User: How can a small binder grip a surface where greasy side chains lie among charged and polar ones? That is the problem posed by this site on the ascorbate-specific PTS system EIIA component.

Target sequence: MIDEFKELFTALGGNVGLVDKVKDWTEAVRISGELLLQHGCIEPSYIEKMISTCRELGPYIAISPGVAIPHARPEDGAKKVCLSILVVKEGVNFGSHNDPVYVLIAFSTPDKSSHIKVIQQLAKLMMKKGAEMVDRLKKVESEEDILKVLSDLVSK

Starting minibinder: NKEKYIRKMKRLLKKLKKEISKEYLELFEDIFEKGIKLGKEEIALNFIKGYYKQHIGPNDKEFD

The predicted pose of the binder on its target:
């Protein structure tokens, strides 16, 4: 089970964050991108491109109940293959039928192919365990619990 | 209903077959097949569309 998601967890590392609430979805996306920036995954310009892409695409970035996956393109300032996971305990609205969003999963990739395994594993996790992931993550009390919940989801 | 999402996924993949690399097509076909097997057709469609729009294709609403 853990080997089935090895590339996903390698890309994630410790790039997790927990906040109680945000002013709006722009703040949520910015914090999600700052997790990537803090770990050397992106240039600052990538964050602004994520926000502008999310503004243009609106509800398309909330892909399932409670989950959004904001990102930009390699040329927008991505430096390596990474994920971040931000939990917003009170939720935030993107204007989608999937609102409120409690979990933002951002990613970066420096090229068009290095992240394919990570994306395959993310899609599989979302389809197999996504509802349980959201239910458990919105109840965590610490960043450490985020990683523990994710590890437990993939061990079952 | 799930038939709606399956029809939309088939139409999307047929359109993309000549437009994207073999690697991306294989990725999307794998996600589509898993979505059907798991009964998660809407999530699979939304994942593919969101990923394509944000990462690969043009940023416009008319892709649908």
């Amino acid at each position: 089970m853990i080997d089935e998601f090895k590339e996903l967890f390698t890309a994630l590392g410790g790039n997790v964050g927990l906040v109680d609430k945000v002013k709006d979805w722009t703040e949520a996306v910015r914090i999600s991108g700052e997790l990537l920036l803090q770990h050397g995954c992106i240039e600052p310009s990538y964050i602004e491109k994520m926000i502008s892409t999310c503004r243009e695409l609106g509800p398309y970035i909330a892909i399932s109940p409670g989950v959004a996956i904001p990102h930009a393109r390699p040329e927008d300032g991505a430096k390596k293959v990474c994920l971040s996971i931000l939990v917003v305990k009170e939720g935030v609205n993107f204007g989608s039928h999937n609102d409120p969003v409690y979990v933002l999963i951002a990613f970066s990739t420096p090229d068009k192919s290095s992240h394919i395994k990570v994306i395959q594993q993310l899609a599989k996790l979302m389809m197999k365990k996504g509802a349980e992931m959201v239910d458990r993550l919105k109840k965590v009390e610490s960043e450490e619990d985020i990683l523990k919940v994710l590890s437990d989801l993939v061990s079952k | 209903n799930k038939e709606k999402y399956i029809r939309k996924m088939k139409r999307l993949l047929k359109k993309l077959k000549k437009e994207i690399s073999k690697e991306y097509l294989e990725l999307f076909e794998d996600i589509f097949e898993k979505g059907i097997k798991l009964g998660k057709e809407e999530i699979a469609l939304n994942f593919i569309k969101g990923y394509y729009k944000q990462h690969i294709g043009p940023n416009d609403k008319e892709f649908d």

Model: It has to cover the nonpolar atoms without leaving buried polar groups unpaired. The starting binder lays its second and third helices against target I116, I119, A123 and M127, with target histidines and lysines nearby. All structures and outcomes here are computed, not measured.

User: Each round mutates the best design so far. Binder F47 sits in the third helix, against target I69, I119, L122 and A123. Does F47Y disrupt association?

Model: No, predicted association is about the same, and F47 stays. Tyrosine keeps those neighbors and hydrogen-bonds to the backbone of target I119 and A123, perhaps just repaying the cost of burying its hydroxyl.

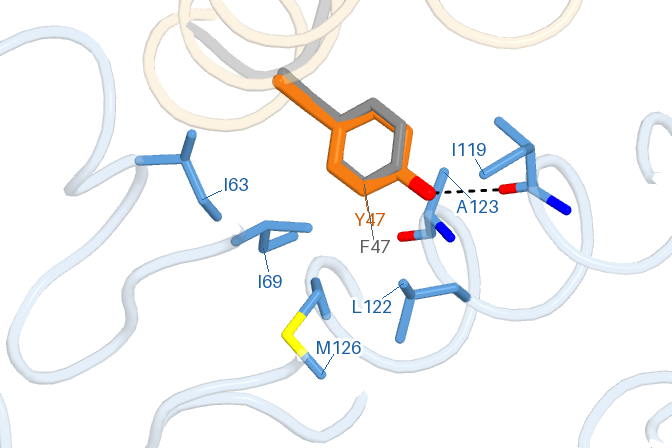
F47Y amid target I69, I119, L122 and A123, with the old side chain gray, the new one orange and target residues blue. Throughout, dashed lines are the polar contacts of just the one model drawn; the discussion ignores those that don't recur across predictions.

User: Binder K34, in the second helix, only grazes target K124 and M127. Does the K34T variant outperform the best design so far?

Model: Yes, it is predicted to bind better, and K34T is kept. Threonine settles against target M127, and binder D30 gains a hydrogen bond to target Q120. Removing a positive charge near target K124 may also help.

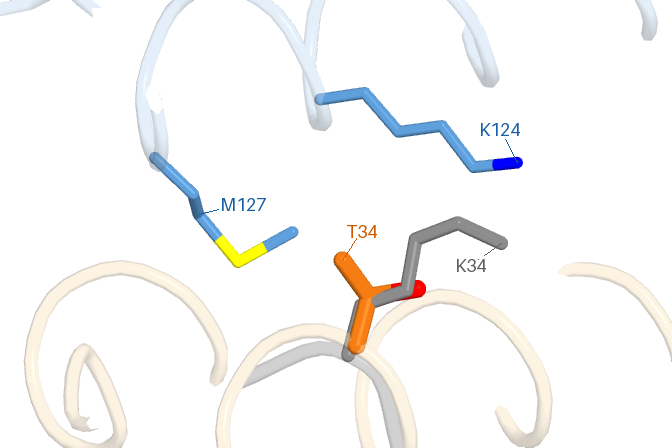
K34T beside target K124 and M127.

User: Binder loop residue K40 rests on target M127. Is the effect of K40Q on affinity positive, negative or null?

Model: Strongly positive in the prediction, so K40Q is carried forward. Glutamine still touches target M127, and shedding charge near the target's lysines may help. Farther away, binder Y24 trades target K112 for S113, binder L27 reaches target K117, and binder F28 meets target I116.

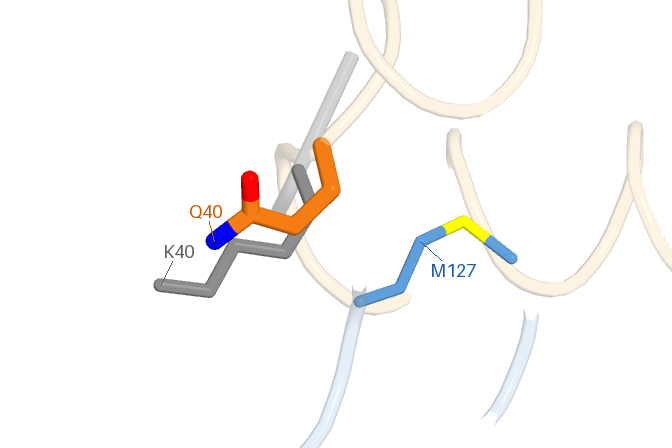
K40Q next to target M127.

User: Binder Q40 now lies against target M127. Is the interaction likely to be reinforced by Q40M?

Model: No, it is predicted to be badly undermined. Methionine also touches target M127, but the new contacts of binder Y24, L27 and F28 disappear. With lysine and methionine both inferior, this position seems to prefer a neutral, polar side chain.

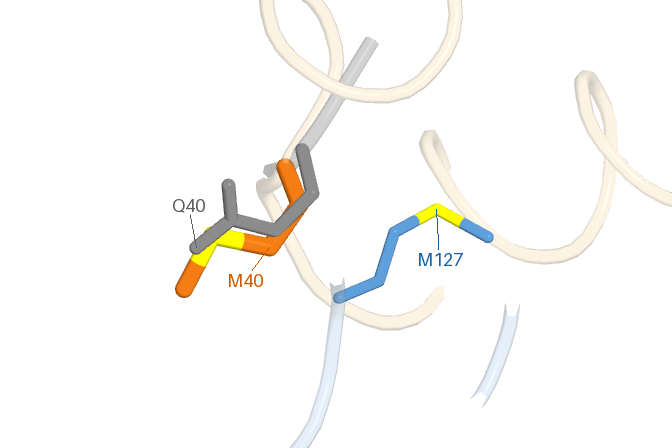
Q40M next to target M127.

User: The binder's C-terminal D64 hydrogen-bonds through its backbone to target Y60. How does the D64S variant compare?

Model: It is expected to bind far more weakly. Serine makes no lasting target contact. The lost bond came from the backbone, so aspartate may act indirectly by positioning the tail.

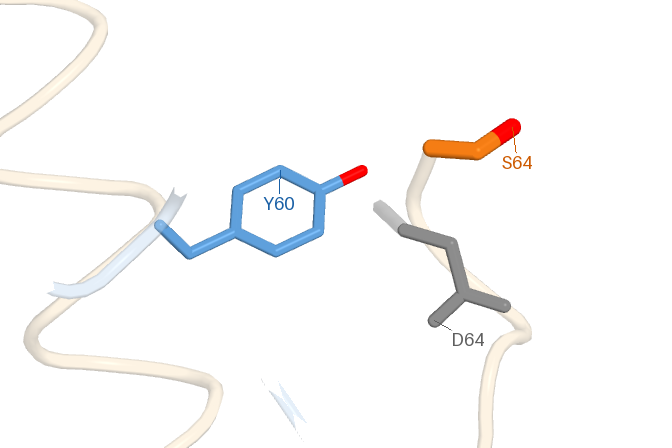
D64S with target Y60.

User: Binder E19, in the first helix, just brushes target K112. Does E19S disrupt association?

Model: No, modelled association is essentially unaffected, and E19 remains. Serine brushes the same lysine, suggesting that the charge here contributes little.

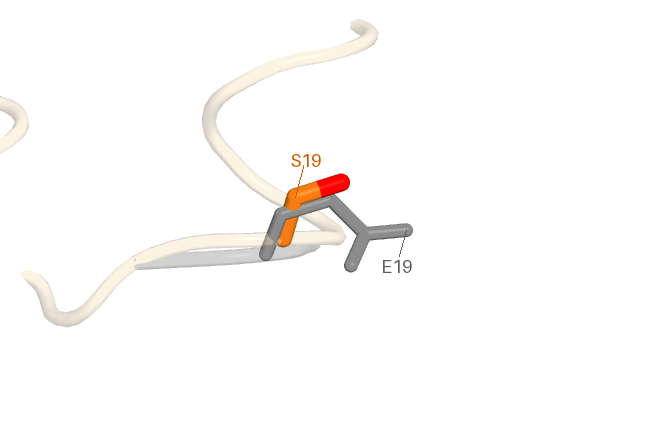
E19S, with no target residue near enough to draw.

User: Binder H55, in the third helix, touches target P74, K112 and H115, hydrogen-bonding to the last. Does the H55F variant outperform the best design so far?

Model: No, its predicted binding is far worse. Phenylalanine adds contacts with target R73 and T109, including a backbone hydrogen bond to R73, but cannot make the bond to target H115. That polar pairing probably matters more than extra contact.

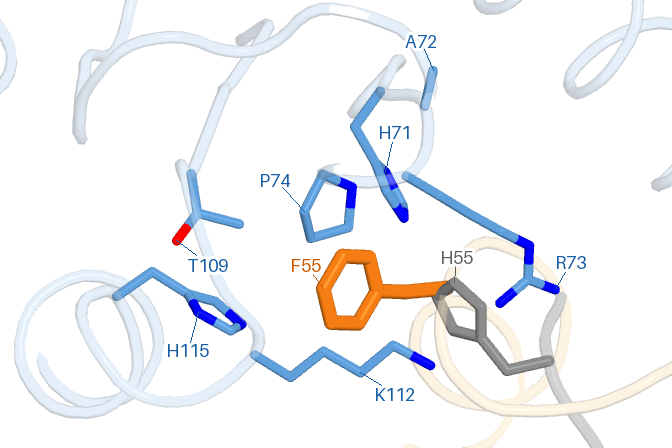
H55F near target R73, P74, T109, K112 and H115, with the old binder overlaid on the new pose.

User: Binder I31, in the second helix, lies against target Q120 and A123. What is the effect of I31P on affinity?

Model: Strongly negative, as computed. Proline keeps target Q120 but loses A123. It lacks a backbone NH, so it probably distorts the helix too.

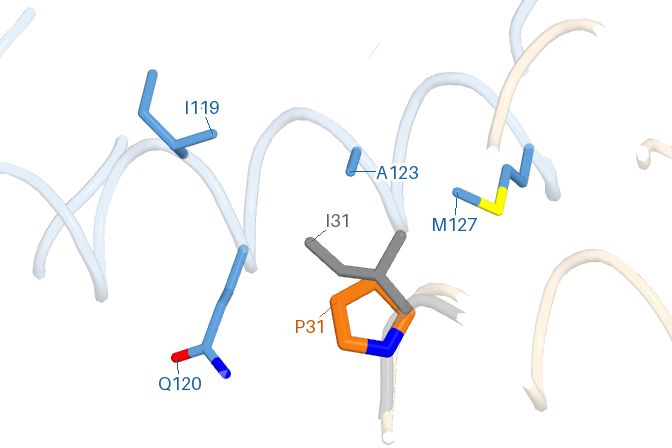
I31P facing target I119, Q120, A123 and M127.

User: Is the interaction likely to be reinforced by I31K, replacing that same isoleucine beside target Q120 and A123?

Model: No, it is predicted to suffer greatly, and no reliable binding arrangement emerges. Lysine suits helices, so the likely problem is burying a charge where nonpolar contact is needed.

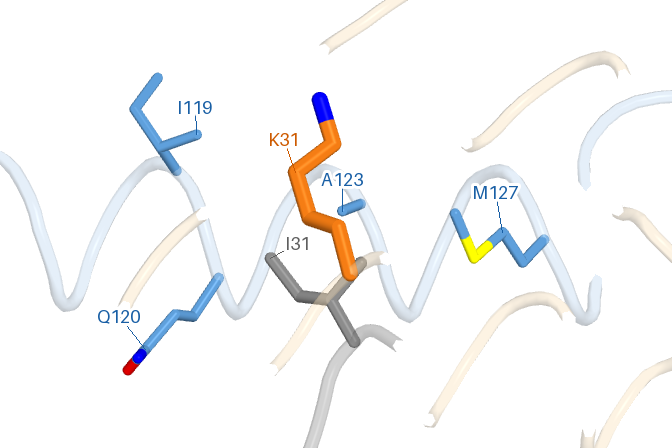
I31K with target I119, Q120, A123 and M127.

User: Binder F47 now nestles among target I63, I69, L122, A123 and M126. Describe how the F47W variant binds.

Model: More weakly than the best design so far, according to the prediction. Tryptophan gains target I119 but loses M126. The larger ring may fit the pocket only by nudging the binder aside.

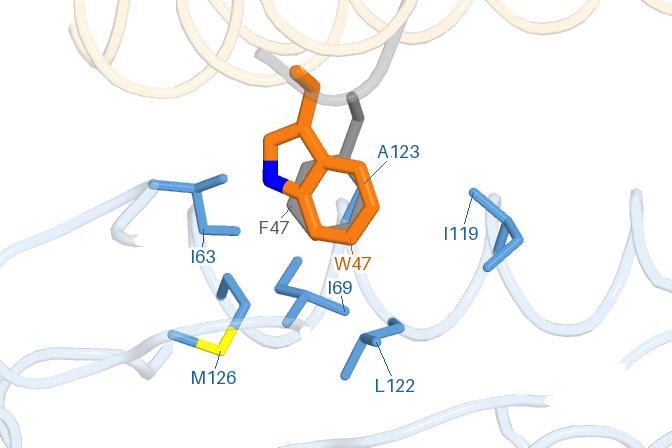
F47W among target I63, I69, I119, L122, A123 and M126.

User: Binder E42, in the third helix, hydrogen-bonds to target H97. Does E42R disrupt association?

Model: Yes, predicted association is severely disrupted. Arginine only skims target H97 and N98, and the bond is gone. The histidine apparently prefers an acceptor such as carboxylate to a positively charged donor.

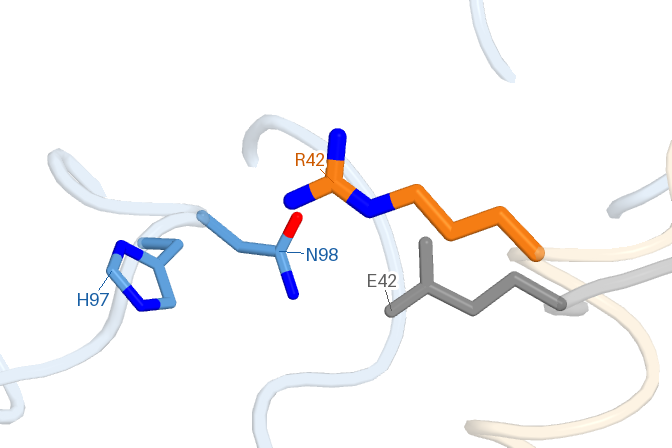
E42R near target H97 and N98.

User: Binder L38, in the second helix, leans on target M127 and K128. Does the L38D variant outperform the best design so far?

Model: No, they are predicted to perform alike, so L38 stays. Aspartate forms a salt bridge with target K128, which plausibly offsets the lost nonpolar contact.

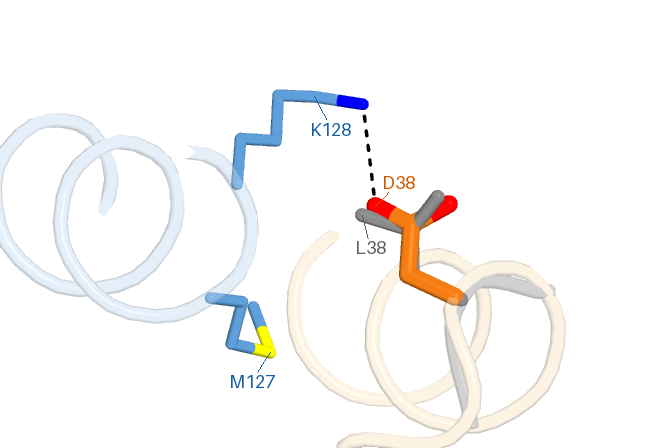
L38D beside target M127 and K128.

User: Binder L27, in the same helix, touches target I116, K117 and Q120. Is the effect of L27V positive, negative or null?

Model: Roughly null for computed affinity, and L27 is retained. The shorter valine loses target K117 but still reaches I116 and Q120, which seems to suffice.

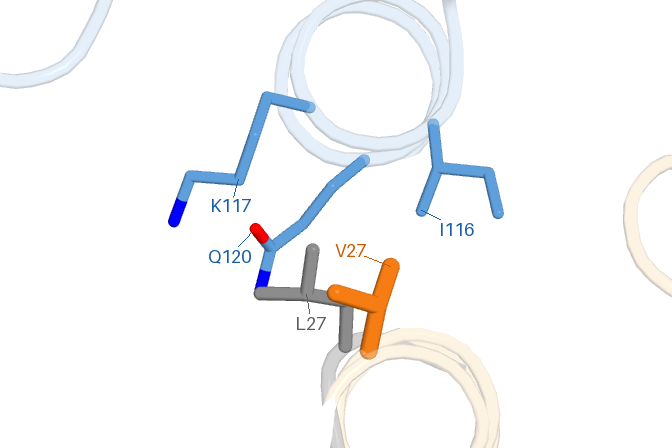
L27V against target I116, K117 and Q120.

User: Binder Y51, in the third helix, contacts target K112, H115 and I116 and hydrogen-bonds to the K112 backbone. Is the interaction likely to be reinforced by Y51F?

Model: No, the prediction has it greatly undermined. Without the hydroxyl, the ring lies against target F107 and I119 instead. The hydrogen bond probably anchors the ring and this part of the interface.

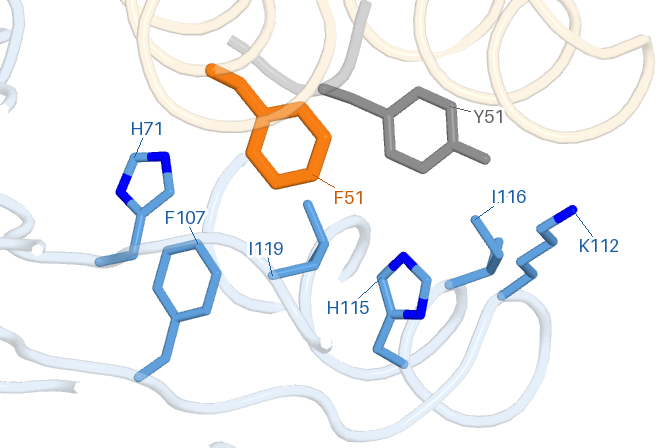
Y51F among target F107, K112, H115, I116 and I119.

User: Binder G35, in the second helix, makes only glancing contact with target M127. How does the G35V variant compare?

Model: It is predicted to bind much more weakly, with no dependable placement on the target. Glycine probably allows a close approach that a branched side chain blocks.

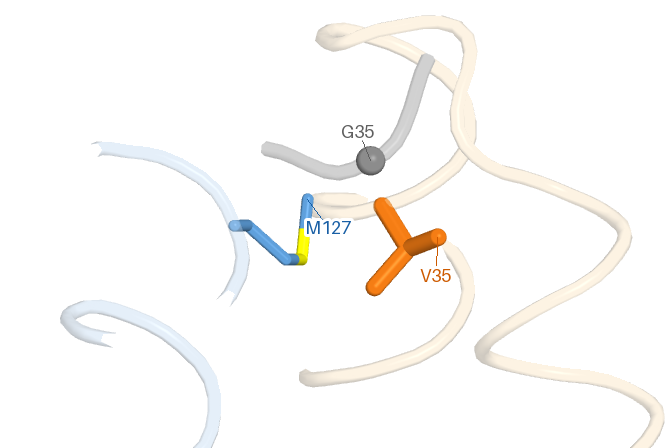
G35V next to target M127.

User: Binder D30, also in that helix, hydrogen-bonds to target Q120 and forms a salt bridge with target K124. Does D30T disrupt association?

Model: Yes, modelled association is heavily disrupted. Threonine hardly reaches target Q120, both bonds vanish, and the binder shifts position. The carboxylate appears to hold this helix in register.

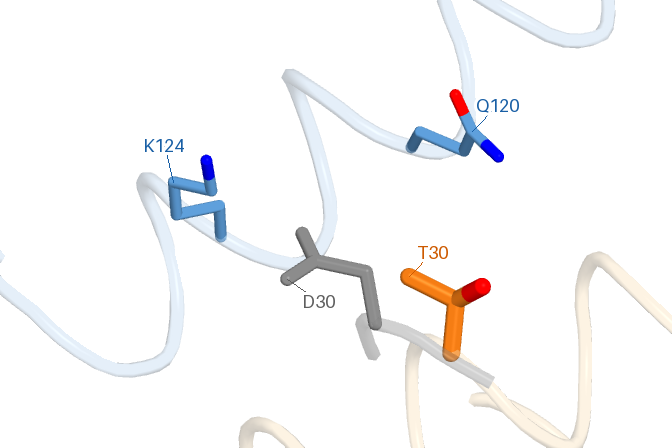
D30T near target Q120 and K124.

User: Back at binder E19, with its faint contact to target K112, does the E19D variant outperform the best design so far?

Model: No, it is predicted to underperform. Aspartate has no steady target contact, and several contacts along the binder's second helix change. Since serine is tolerated here, the local contacts do not explain this result.

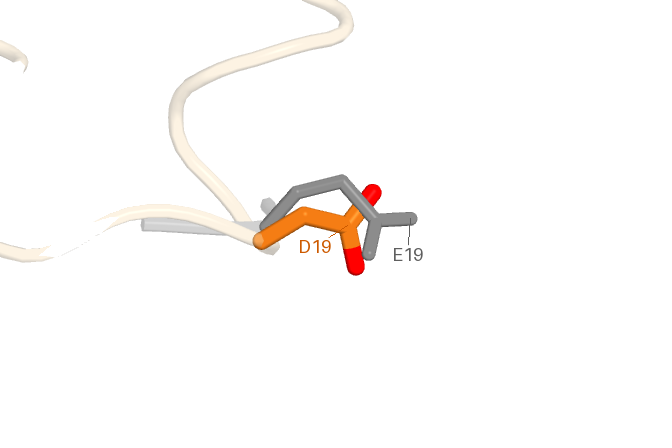
E19D with the old binder overlaid on the new pose and no target residue near enough to draw.

User: For binder F47, in its pocket of target I63, I69, L122, A123 and M126, what is the effect of F47I on affinity?

Model: Negative, as predicted. Isoleucine reaches only target I63 and A123, probably underfilling the pocket. Together with the tyrosine and tryptophan results, this suggests that a single aromatic ring fits best.

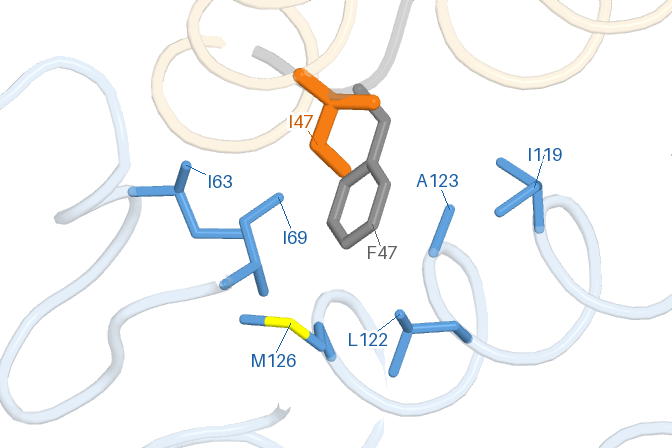
F47I among target I63, I69, I119, L122, A123 and M126.

User: Binder G35 lightly touches target M127. Is the interaction likely to be reinforced by G35K?

Model: No, it is expected to be sharply undermined, and no trustworthy bound arrangement appears. Flexible lysine fares poorly just as branched valine does, pointing to a lack of room.

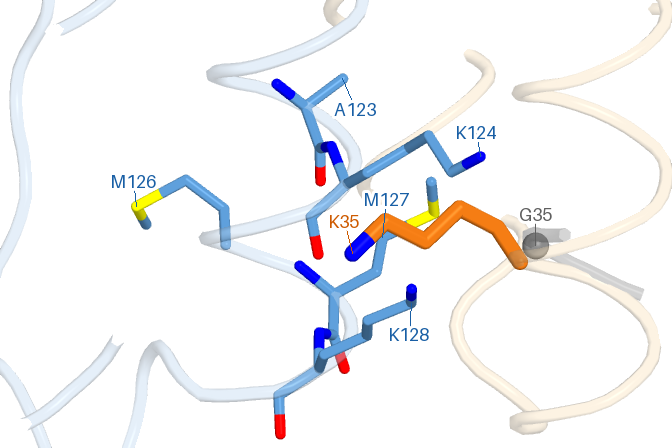
G35K near target A123, K124, M126, M127 and K128, with the variant overlaid on the earlier design's pose.

User: Which design is best overall, and what does this target want?

Model: The K34T+K40Q design, which has a confidently modelled interface and is predicted to bind far better than the start.

Final sequence: NKEKYIRKMKRLLKKLKKEISKEYLELFEDIFETGIKLGQEEIALNFIKGYYKQHIGPNDKEFD

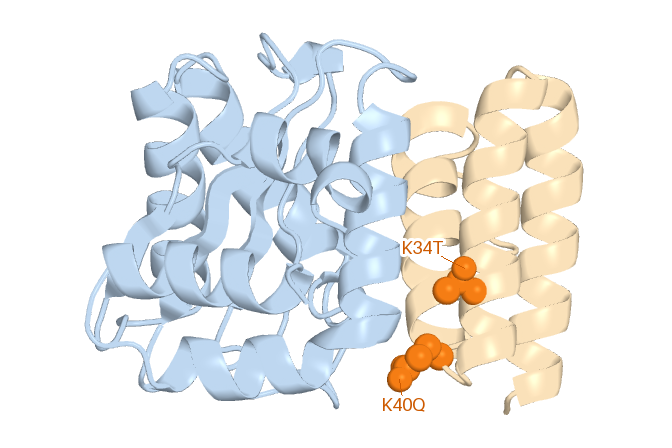
The whole final complex, with the target pale blue, the binder pale orange and the changed side chains as orange spheres.

The predictions favor a snug nonpolar center: a single aromatic ring at binder position 47 for the pocket around target I69 and L122, and isoleucine at binder 31 against target A123. Around target M127, they favor glycine at binder 35 and neutral, polar threonine and glutamine at 34 and 40.

They also favor specific polar partners: binder D30 for target Q120 and K124, binder E42 for target H97, the binder Y51 hydroxyl for the target K112 backbone, and binder H55 for target H115. Aspartate is preferred to serine at binder 64. Binder positions 27 and 38 tolerate valine and aspartate respectively, while 19 accepts serine but does worse with aspartate.

The predictions argue against proline or charge at binder 31, bulk at 35, an oversized or undersized residue at 47, lysine or methionine at 40, charge reversal at 42, and giving up the hydrogen bonds at 51 and 55 for a greasier ring.